Mutations in a minibinder designed against a bacterial Single Cache domain-containing protein

Target sequence: MSKIALRIIGLAAAMALSTTAFAQEVGTAAEAQALVKKAIAHYKAAGKDKACADFAGAGEYQFKDLYVFVQQLDGNMICHGKNPALNGKNLSGLKDSDGIAFVAQFIDLVKTKGSGWVDYKWVNAGTKKIEPKSSYVEKGDGETFIGAGIYKP

Starting design, a 69-residue minibinder: MSEEEEVERLVDELFIKYFLNFLKGDVEPDSDKIVKAQKLLSEHGDKVEEYLKKKGISVEIIDDGFSMH

Computed backbone of the complex, before any changes:
């Protein structure tokens, strides 16, 4: 089973005078940042095994198209909310289509500033086009960080 | 070689050979193959999906990789 369930079905509001197509299933920058902060608190409180299971499951850590990943400062993926095949893989050398080493930039940002946003290019699963993406990353417990990405409008 | 034949050859290399071995844990993450797969999907996505479906493979793009079954 590899189908990604739609998190949110788009709506046409019957009472609205404007018929707007919403990207309601698309997370915002503020929502991604809030999700990361909530995930960090949960990881500290519940520990790796419980938190990783919660991040991968249906629930509050998979909101709209958002999910989190927990990664070590050496680039090793601890748990990825959507792609468990990445767990245990070292991604420090990963580059985007423009050659941007965005995982290395996550690590540098966490080490130097504790948190921040990294911009890169990545294929959007919904559109199948390479699009601007940004991930918020923040230092977690020990030698870890947690992140969540959004596709920029 | 025709454009369709080239696309099918690249799908065999990038999605079927590389990604299946990645799922088995037989290969490490490879940025060149990941980027080439993304470019192929971006430029020829309908053909990629059509070809994989003919082979009985569903593919879903997720952050940092693919899901196949």
């Amino acid at each position: 089973m590899s189908k990604i369930a739609l998190r949110i079905i788009g709506l046409a509001a019957a009472m609205a005078l404007s018929t707007t197509a919403f990207a309601q299933e698309v997370g915002t920058a503020a929502e991604a940042q809030a999700l990361v902060k909530k995930a960090i608190a949960h990881y500290k409180a519940a520990g790796k095994d419980k938190a990783c299971a919660d991040f991968a499951g249906a629930g509050e850590y998979q909101f709209k198209d958002l999910y989190v990943f927990v990664q070590q400062l050496d680039g090793n993926m601890i748990c990825h909310g959507k792609n468990p095949a990445l767990n245990g893989k070292n991604l420090s050398g990963l580059k985007d289509s423009d050659g941007i080493a965005f995982v290395a930039q996550f690590i540098d940002l966490v080490k130097t500033k504790g948190s921040g946003w990294v911009d890169y290019k990545w294929v959007n699963a919904g559109t199948k086009k390479i699009e601007p993406k940004s991930s918020y990353v923040e230092k977690g417990d020990g030698e870890t960080f947690i992140g969540a990405g959004i596709y920029k409008p | 070689m025709s454009e369709e034949e080239e696309v099918e050859r690249l799908v065999d290399e990038l999605f079927i050979k590389y990604f299946l071995n990645f799922l088995k844990g037989d290969v490490e993450p490879d940025s060149d193959k990941i980027v080439k797969a993304q470019k192929l999907l971006s430029e020829h996505g309908d053909k990629v999906e059509e070809y994989l479906k003919k082979k009985g493979i569903s593919v879903e793009i997720i952050d940092d990789g693919f899901s196949m079954h």

The site on the target combined strands bearing Y67, W122, V123, K128 and I130, a helix bearing A85 and L86, and loops including K89 to S97. The starting binder met it with all three helices and a connecting loop. Every structure and effect on binding described here came from prediction, not from laboratory measurement. Each round mutated the best design so far, called the reference, and was compared with it.

1. The S31V and I62N variant was expected to bind far more weakly than the starting design. Binder S31, in helix 2, had hydrogen-bonded to the backbone of target G93 and K95, which a valine side chain cannot do. I62, in helix 3, had rested against target N83. The variant could not be placed reliably, and both mutations were discarded.

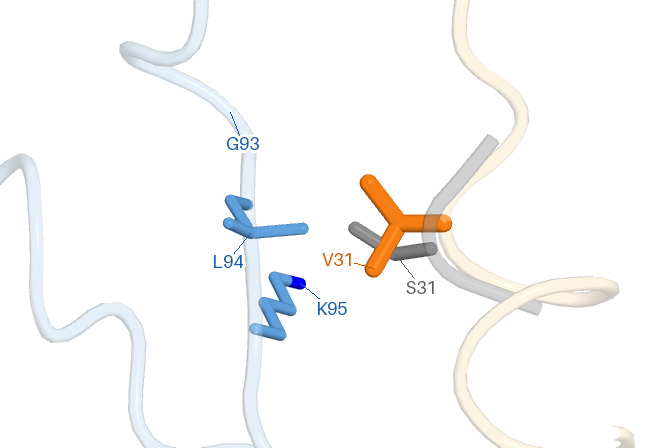
S31V near target G93, L94 and K95, overlaid on the earlier pose, with the old side chain gray, the new one orange and target residues blue. In every panel, a dashed line is a polar contact in that particular model; the description keeps to bonds found in a majority of the models.

2. With I62K and F66Y, predicted binding was weaker. Both helix 3 positions had lain beside target N83, I62 against it and F66 only grazing it. The mutations added a charge and a hydroxyl to nonpolar side chains, but without a dependable pose the cause remained unclear.

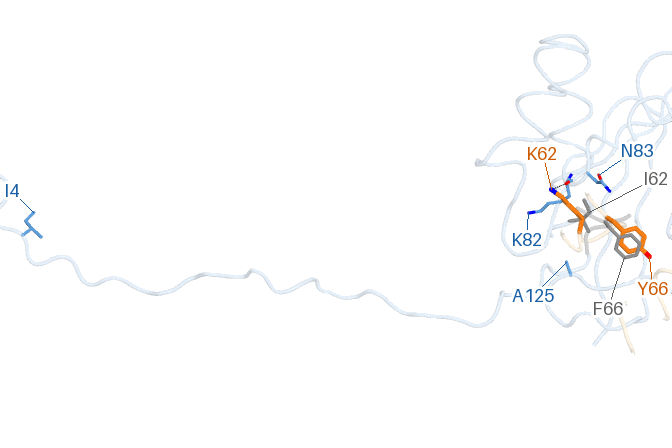
I62K and F66Y with target K82, N83 and A125.

3. Under F22L, L23P and K39A, modelled binding was far worse, with no trustworthy pose. In helix 1, F22 had leaned on target L86 and K89 while L23 brushed target A85. In helix 2, K39 had touched target I130. Smaller side chains may have lost contact area, and proline may have disrupted the helix.

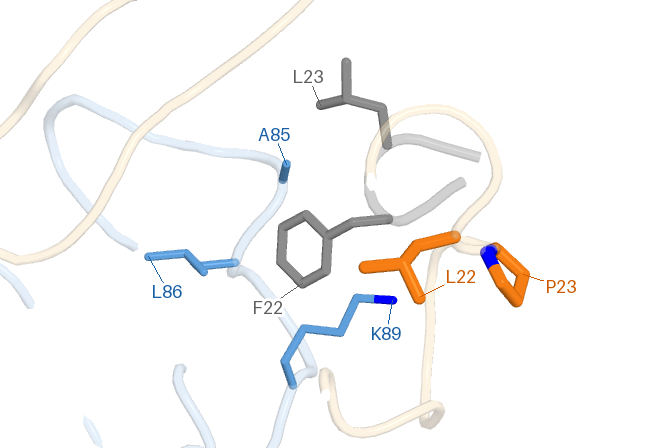
F22L and L23P with target A85, L86 and K89.

4. For G25S, F66L and M68I, the predicted verdict was strongly favorable. The binder shifted, and S25, in a loop, formed a backbone hydrogen bond to target K89, which glycine had only skimmed. L66 traded slight contact with target N83 for packing against V123 and a backbone bond to W122. Where M68 had lacked a steady partner, I68 nestled against target L86 and W122 and made a backbone bond to H80. Branched aliphatic side chains plausibly suited this hydrophobic surface, although no single mutation could be credited. All three entered the reference.

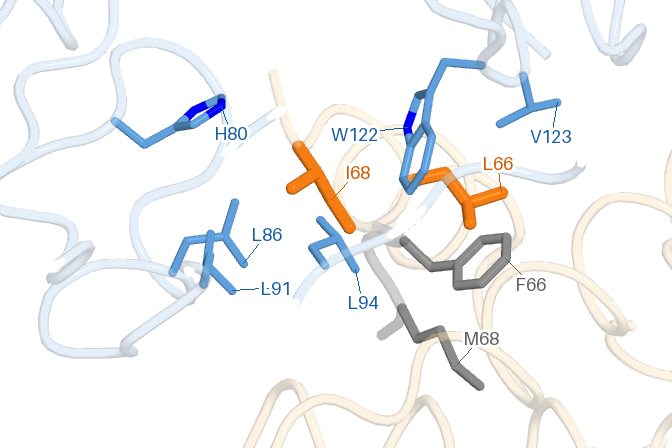
M68I and F66L with target H80, L86, W122 and V123, the old binder overlaid on the new pose.

5. The prediction for E49D, E60S and L66K was a large loss of binding, and the placement was uncertain. Binder E49, in helix 2, had formed a salt bridge with target K128, whereas E60 had no lasting contact. Lysine at 66 put a charge where leucine had covered target V123, a possible source of the loss.

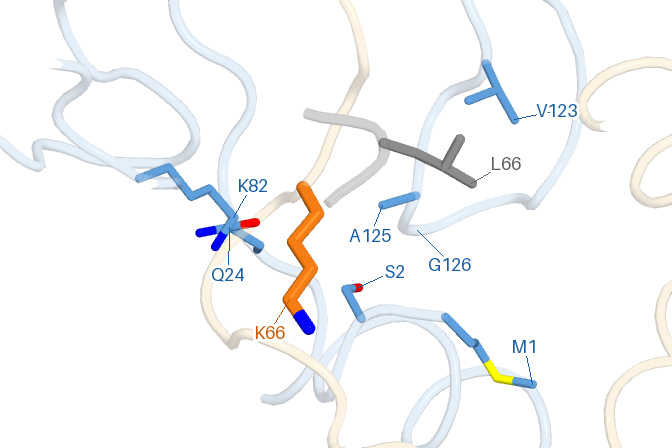
L66K near target K82, V123 and A125, overlaid on the earlier pose.

6. The S42E and D63E variant was expected to bind more tightly than the reference. In helix 2, S42 had made a backbone bond to target K129; the longer E42 lay along K129 and I130 and bonded to the I130 backbone. In helix 3, position 63 exchanged a salt bridge to target K128 for contact with A125, while binder D46 gained a bridge to that lysine. Glutamate's extra reach may have helped at either position. Both mutations were kept.

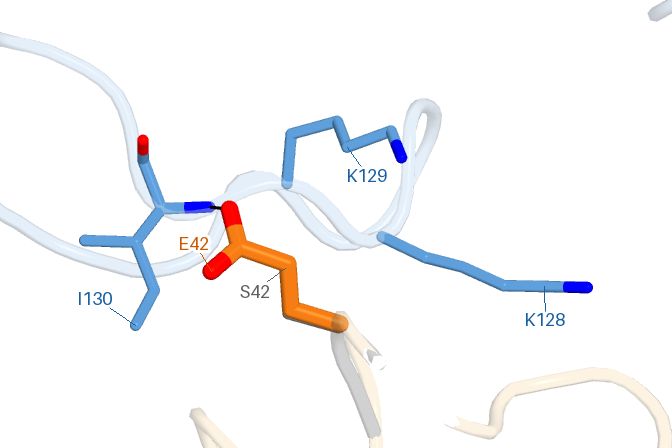
S42E with target K128, K129 and I130.

7. With S31A and E42R, the binder was predicted to hold far less tightly and had no reliable pose. Alanine removed the hydroxyl that had bonded to the target K95 backbone. Arginine replaced the glutamate bonded to target I130, bringing positive charge beside K128 and K129. Either could have been costly.

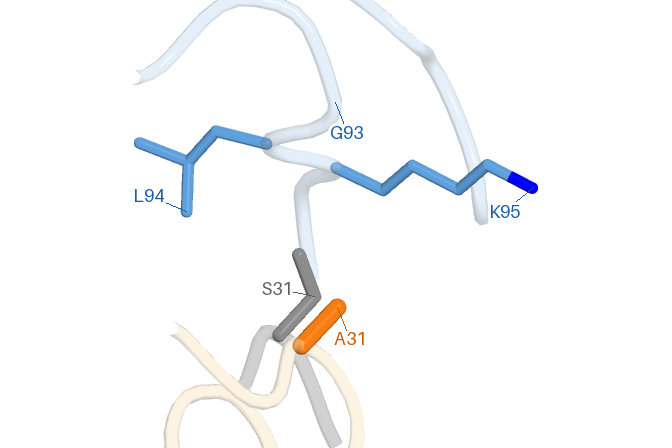
S31A near target G93, L94 and K95, overlaid on the earlier pose.

8. Under E49Q and S67A, computed binding was much poorer, and the complex was not confidently resolved. Glutamine removed the charge that had paired with target K128. S67, in the binder's terminal loop, had touched target Y67 and K82 and made backbone bonds to Y67 and H80. Alanine retains those backbone groups, so the lost charge offered the simpler, though unproven, explanation.

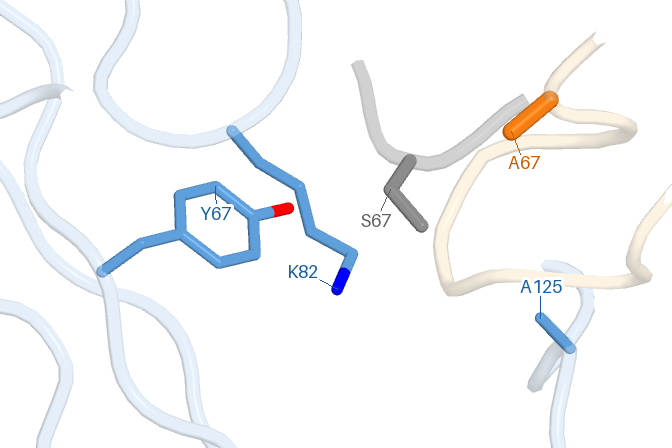
S67A near target Y67, K82 and A125, overlaid on the earlier pose.

9. For K39R and E49D, the modelled verdict was favorable. K39 had only grazed target S97 and I130, but R39 hydrogen-bonded to the S97 backbone, perhaps through the greater reach of its guanidinium group. D49 preserved the salt bridge to target K128, so the shorter acid was unlikely to explain round 5 by itself. Both mutations joined the reference.

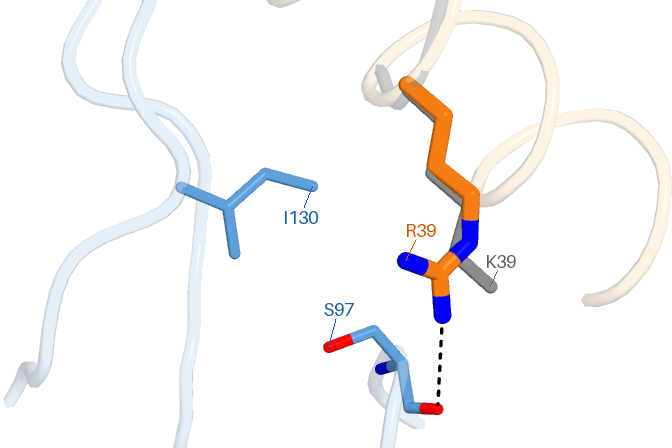
K39R with target S97 and I130.

10. L23F, E63D and L66F were predicted to reduce binding greatly. The binder moved, and position 23 passed from target A85 to L86. D63 scarcely reached target A125, while F66 lost leucine's contacts with W122 and V123. Binder P29 and V35 also parted from target L91 and D96, respectively, and new contacts nearby apparently did not compensate.

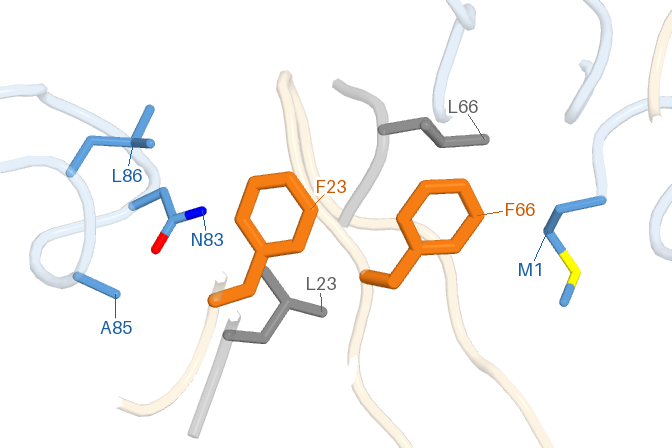
L23F and L66F with target N83, A85 and L86, the old binder overlaid on the new pose.

11. The E42S and E63D variant was expected to bind far more weakly. In a shifted pose, S42 made only glancing contact with target K128 to I130, and D63 left target A125 to hydrogen-bond with Y67 and Y151. Binder Q38 and L66 lost their bond and packing, respectively, at target V123. The new bonds seemed a poor exchange for that hold on the strand.

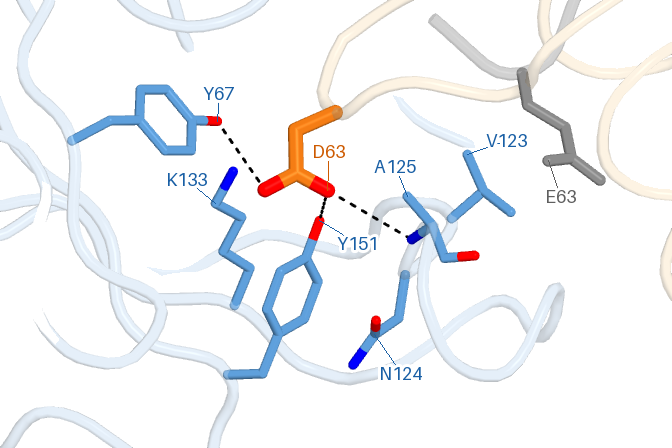
E63D with target Y67, A125 and Y151, the old binder overlaid on the new pose.

12. With D26N and L66F, modelled binding was far weaker. Loop position 26 had no steady target contact in either form. F66 gave up target W122 and V123 for a faint touch on N83, and the displaced binder lost the bonds from Q38 and R39 to the target backbone. This suggested that the aromatic ring fitted poorly in leucine's place.

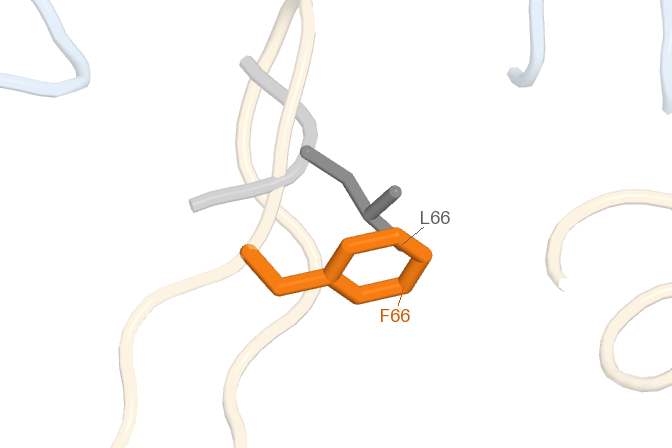
L66F, with the old binder overlaid on the new pose and no target residue close enough to draw.

13. Under R39E, D49N and H69K, predicted binding was far worse, and no credible pose emerged. The first two mutations removed the groups that had engaged target S97 and K128. The binder's terminal H69 had sat among target F69, L91, F102 and F106, bonding to Q71 and, through its backbone, to Y120. Lysine probably suited that largely aromatic pocket poorly, but its effect was not isolated.

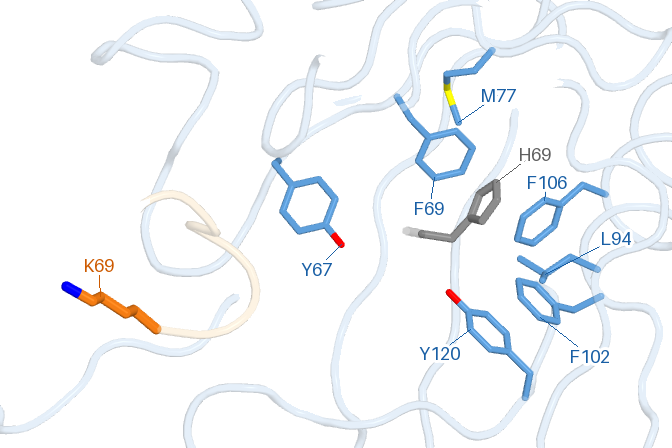
H69K near target F69, F102, F106 and Y120, overlaid on the earlier pose.

14. For P29I and E42S, the computed verdict was unfavorable. I29 extended proline's loop contact with target L91 to G93 and L94, while S42 gave up the bond to I130 for a backbone bond to K129. Binder F22, R39 and E63 lost contacts with target L86, S97 and A125, respectively, which may have outweighed the broader loop contact.

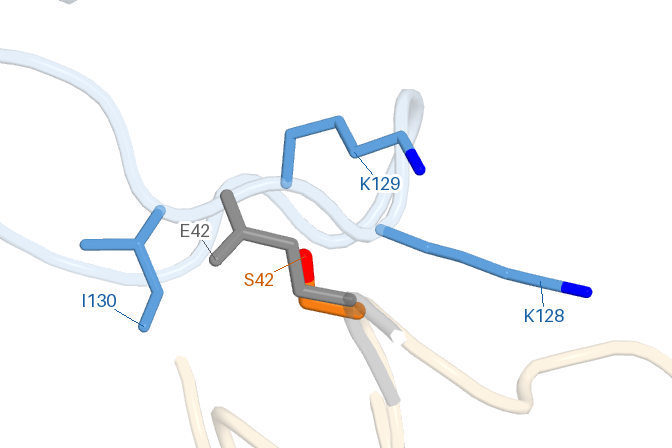
E42S with target K128, K129 and I130.

15. L23F with E42S was predicted to reduce binding. F23 lay against target A85, as leucine had. S42 still touched target I130 but lacked glutamate's bond to it, and binder S31 no longer rested against target K95. These modest differences did not show which mutation was responsible.

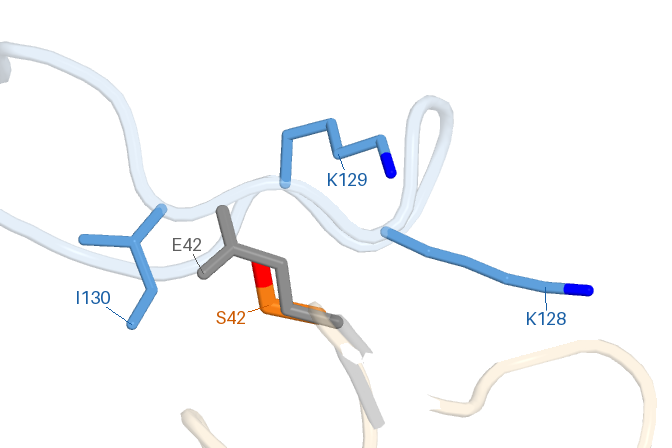
E42S beside target K128, K129 and I130.

16. The S31V and L66F variant was expected to bind much more weakly, and its position was poorly defined. It removed the hydroxyl bonded to target K95 and the leucine covering target V123. Each mutation had already accompanied losses, so neither could be singled out.

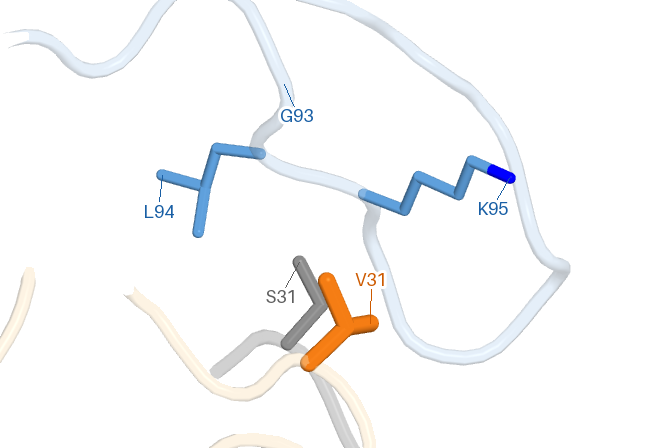
S31V near target G93, L94 and K95, overlaid on the earlier pose.

17. With Q38I and E63M, predicted binding was far less tight. In helix 2, I38 kept glutamine's contacts with target W122, V123 and I130 but could not supply its hydrogen bond to the V123 backbone. M63 still touched target A125, while binder V35 lost target D96. The missing bond may have mattered, though the contacts hardly explained so large a decline.

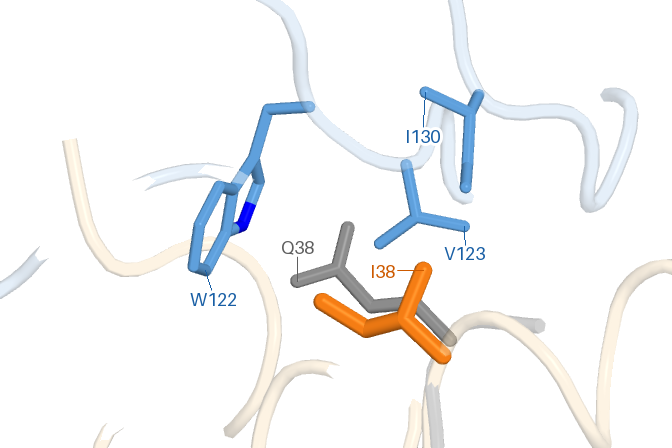
Q38I with target W122, V123 and I130.

18. Under R39K, E42S and D64A, modelled binding was essentially unaffected, and the reference was retained. K39 lost the bond to target S97, S42 lost that to I130, and A64, in helix 3, lost a backbone bond to N83. These bonds were apparently dispensable in this combination, which suggested that the partners of E42S had contributed to the losses in rounds 11, 14 and 15.

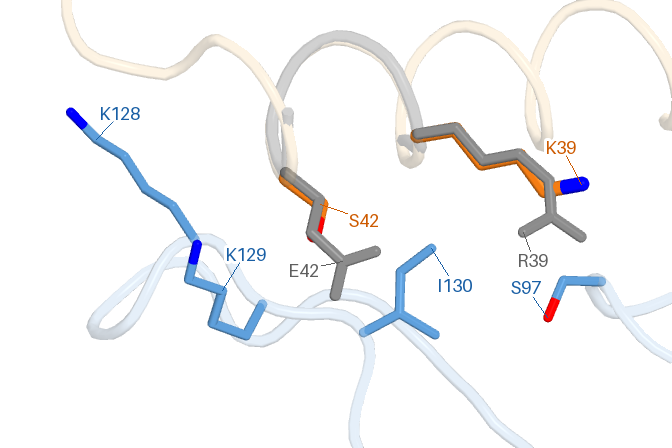
E42S and R39K with target S97, K128, K129 and I130.

19. For S31Y and V35R, the predicted verdict was strongly unfavorable, with no dependable placement. These small helix 2 residues had fitted against the target loop, S31 at K95 and V35 at D96 and S97. Much larger side chains may have crowded it, even though arginine could in principle pair with D96.

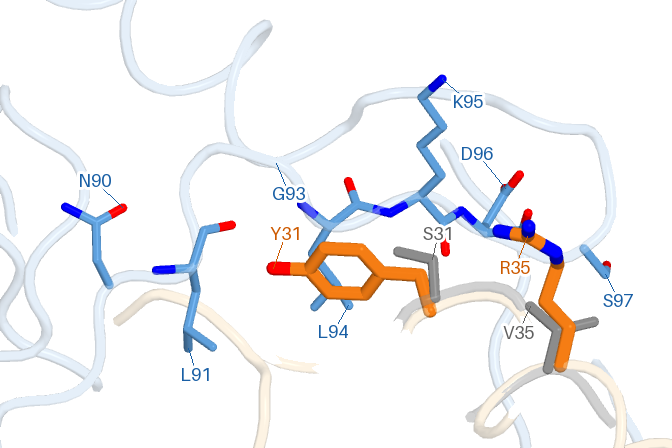
S31Y and V35R near target K95, D96 and S97, overlaid on the earlier pose.

The best design was that of round 9, carrying G25S, K39R, S42E, E49D, D63E, F66L and M68I. It was predicted to bind far better than the starting design, with a confidently modelled interface.

Final design: MSEEEEVERLVDELFIKYFLNFLKSDVEPDSDKIVKAQRLLEEHGDKVDEYLKKKGISVEIIEDGLSIH

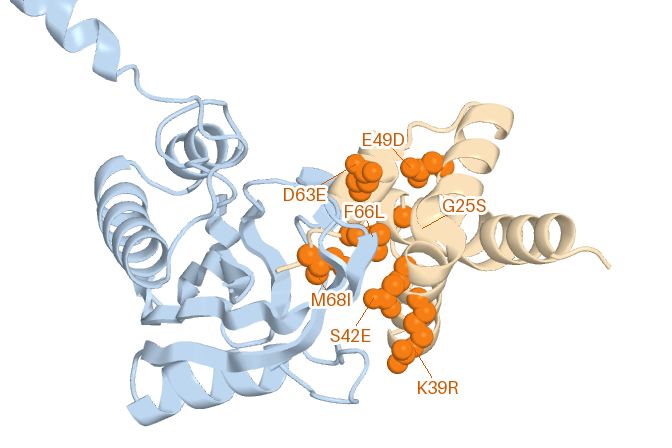
The whole final complex, with the target pale blue, the binder pale orange and side chains differing from the start as orange spheres.

Since mutations were always combined, preferences at single positions remained inferences. The predictions favored a binder anchored by its C-terminal segment, with L66 and I68 covering target V123, W122 and L86, and H69 in the aromatic pocket. Along helix 2 they favored a small hydroxyl at 31 for the target K95 backbone, compact V35 beside it, glutamine at 38 for the V123 backbone, and acids at 46 and 49 facing K128. Binder F22, L23, S25 and P29 supported the flank from target A85 to L91, and E63 lay against target A125. R39 and E42 added hydrogen bonds but appeared replaceable by lysine and serine, at least alongside D64A.

The predictions disfavored aromatic or charged residues at binder position 66, replacing S31 or H69, neutralizing position 49, shortening E63, and making position 38 purely hydrophobic. New contacts generally did not pay when they came at the expense of the hold on target W122 and V123.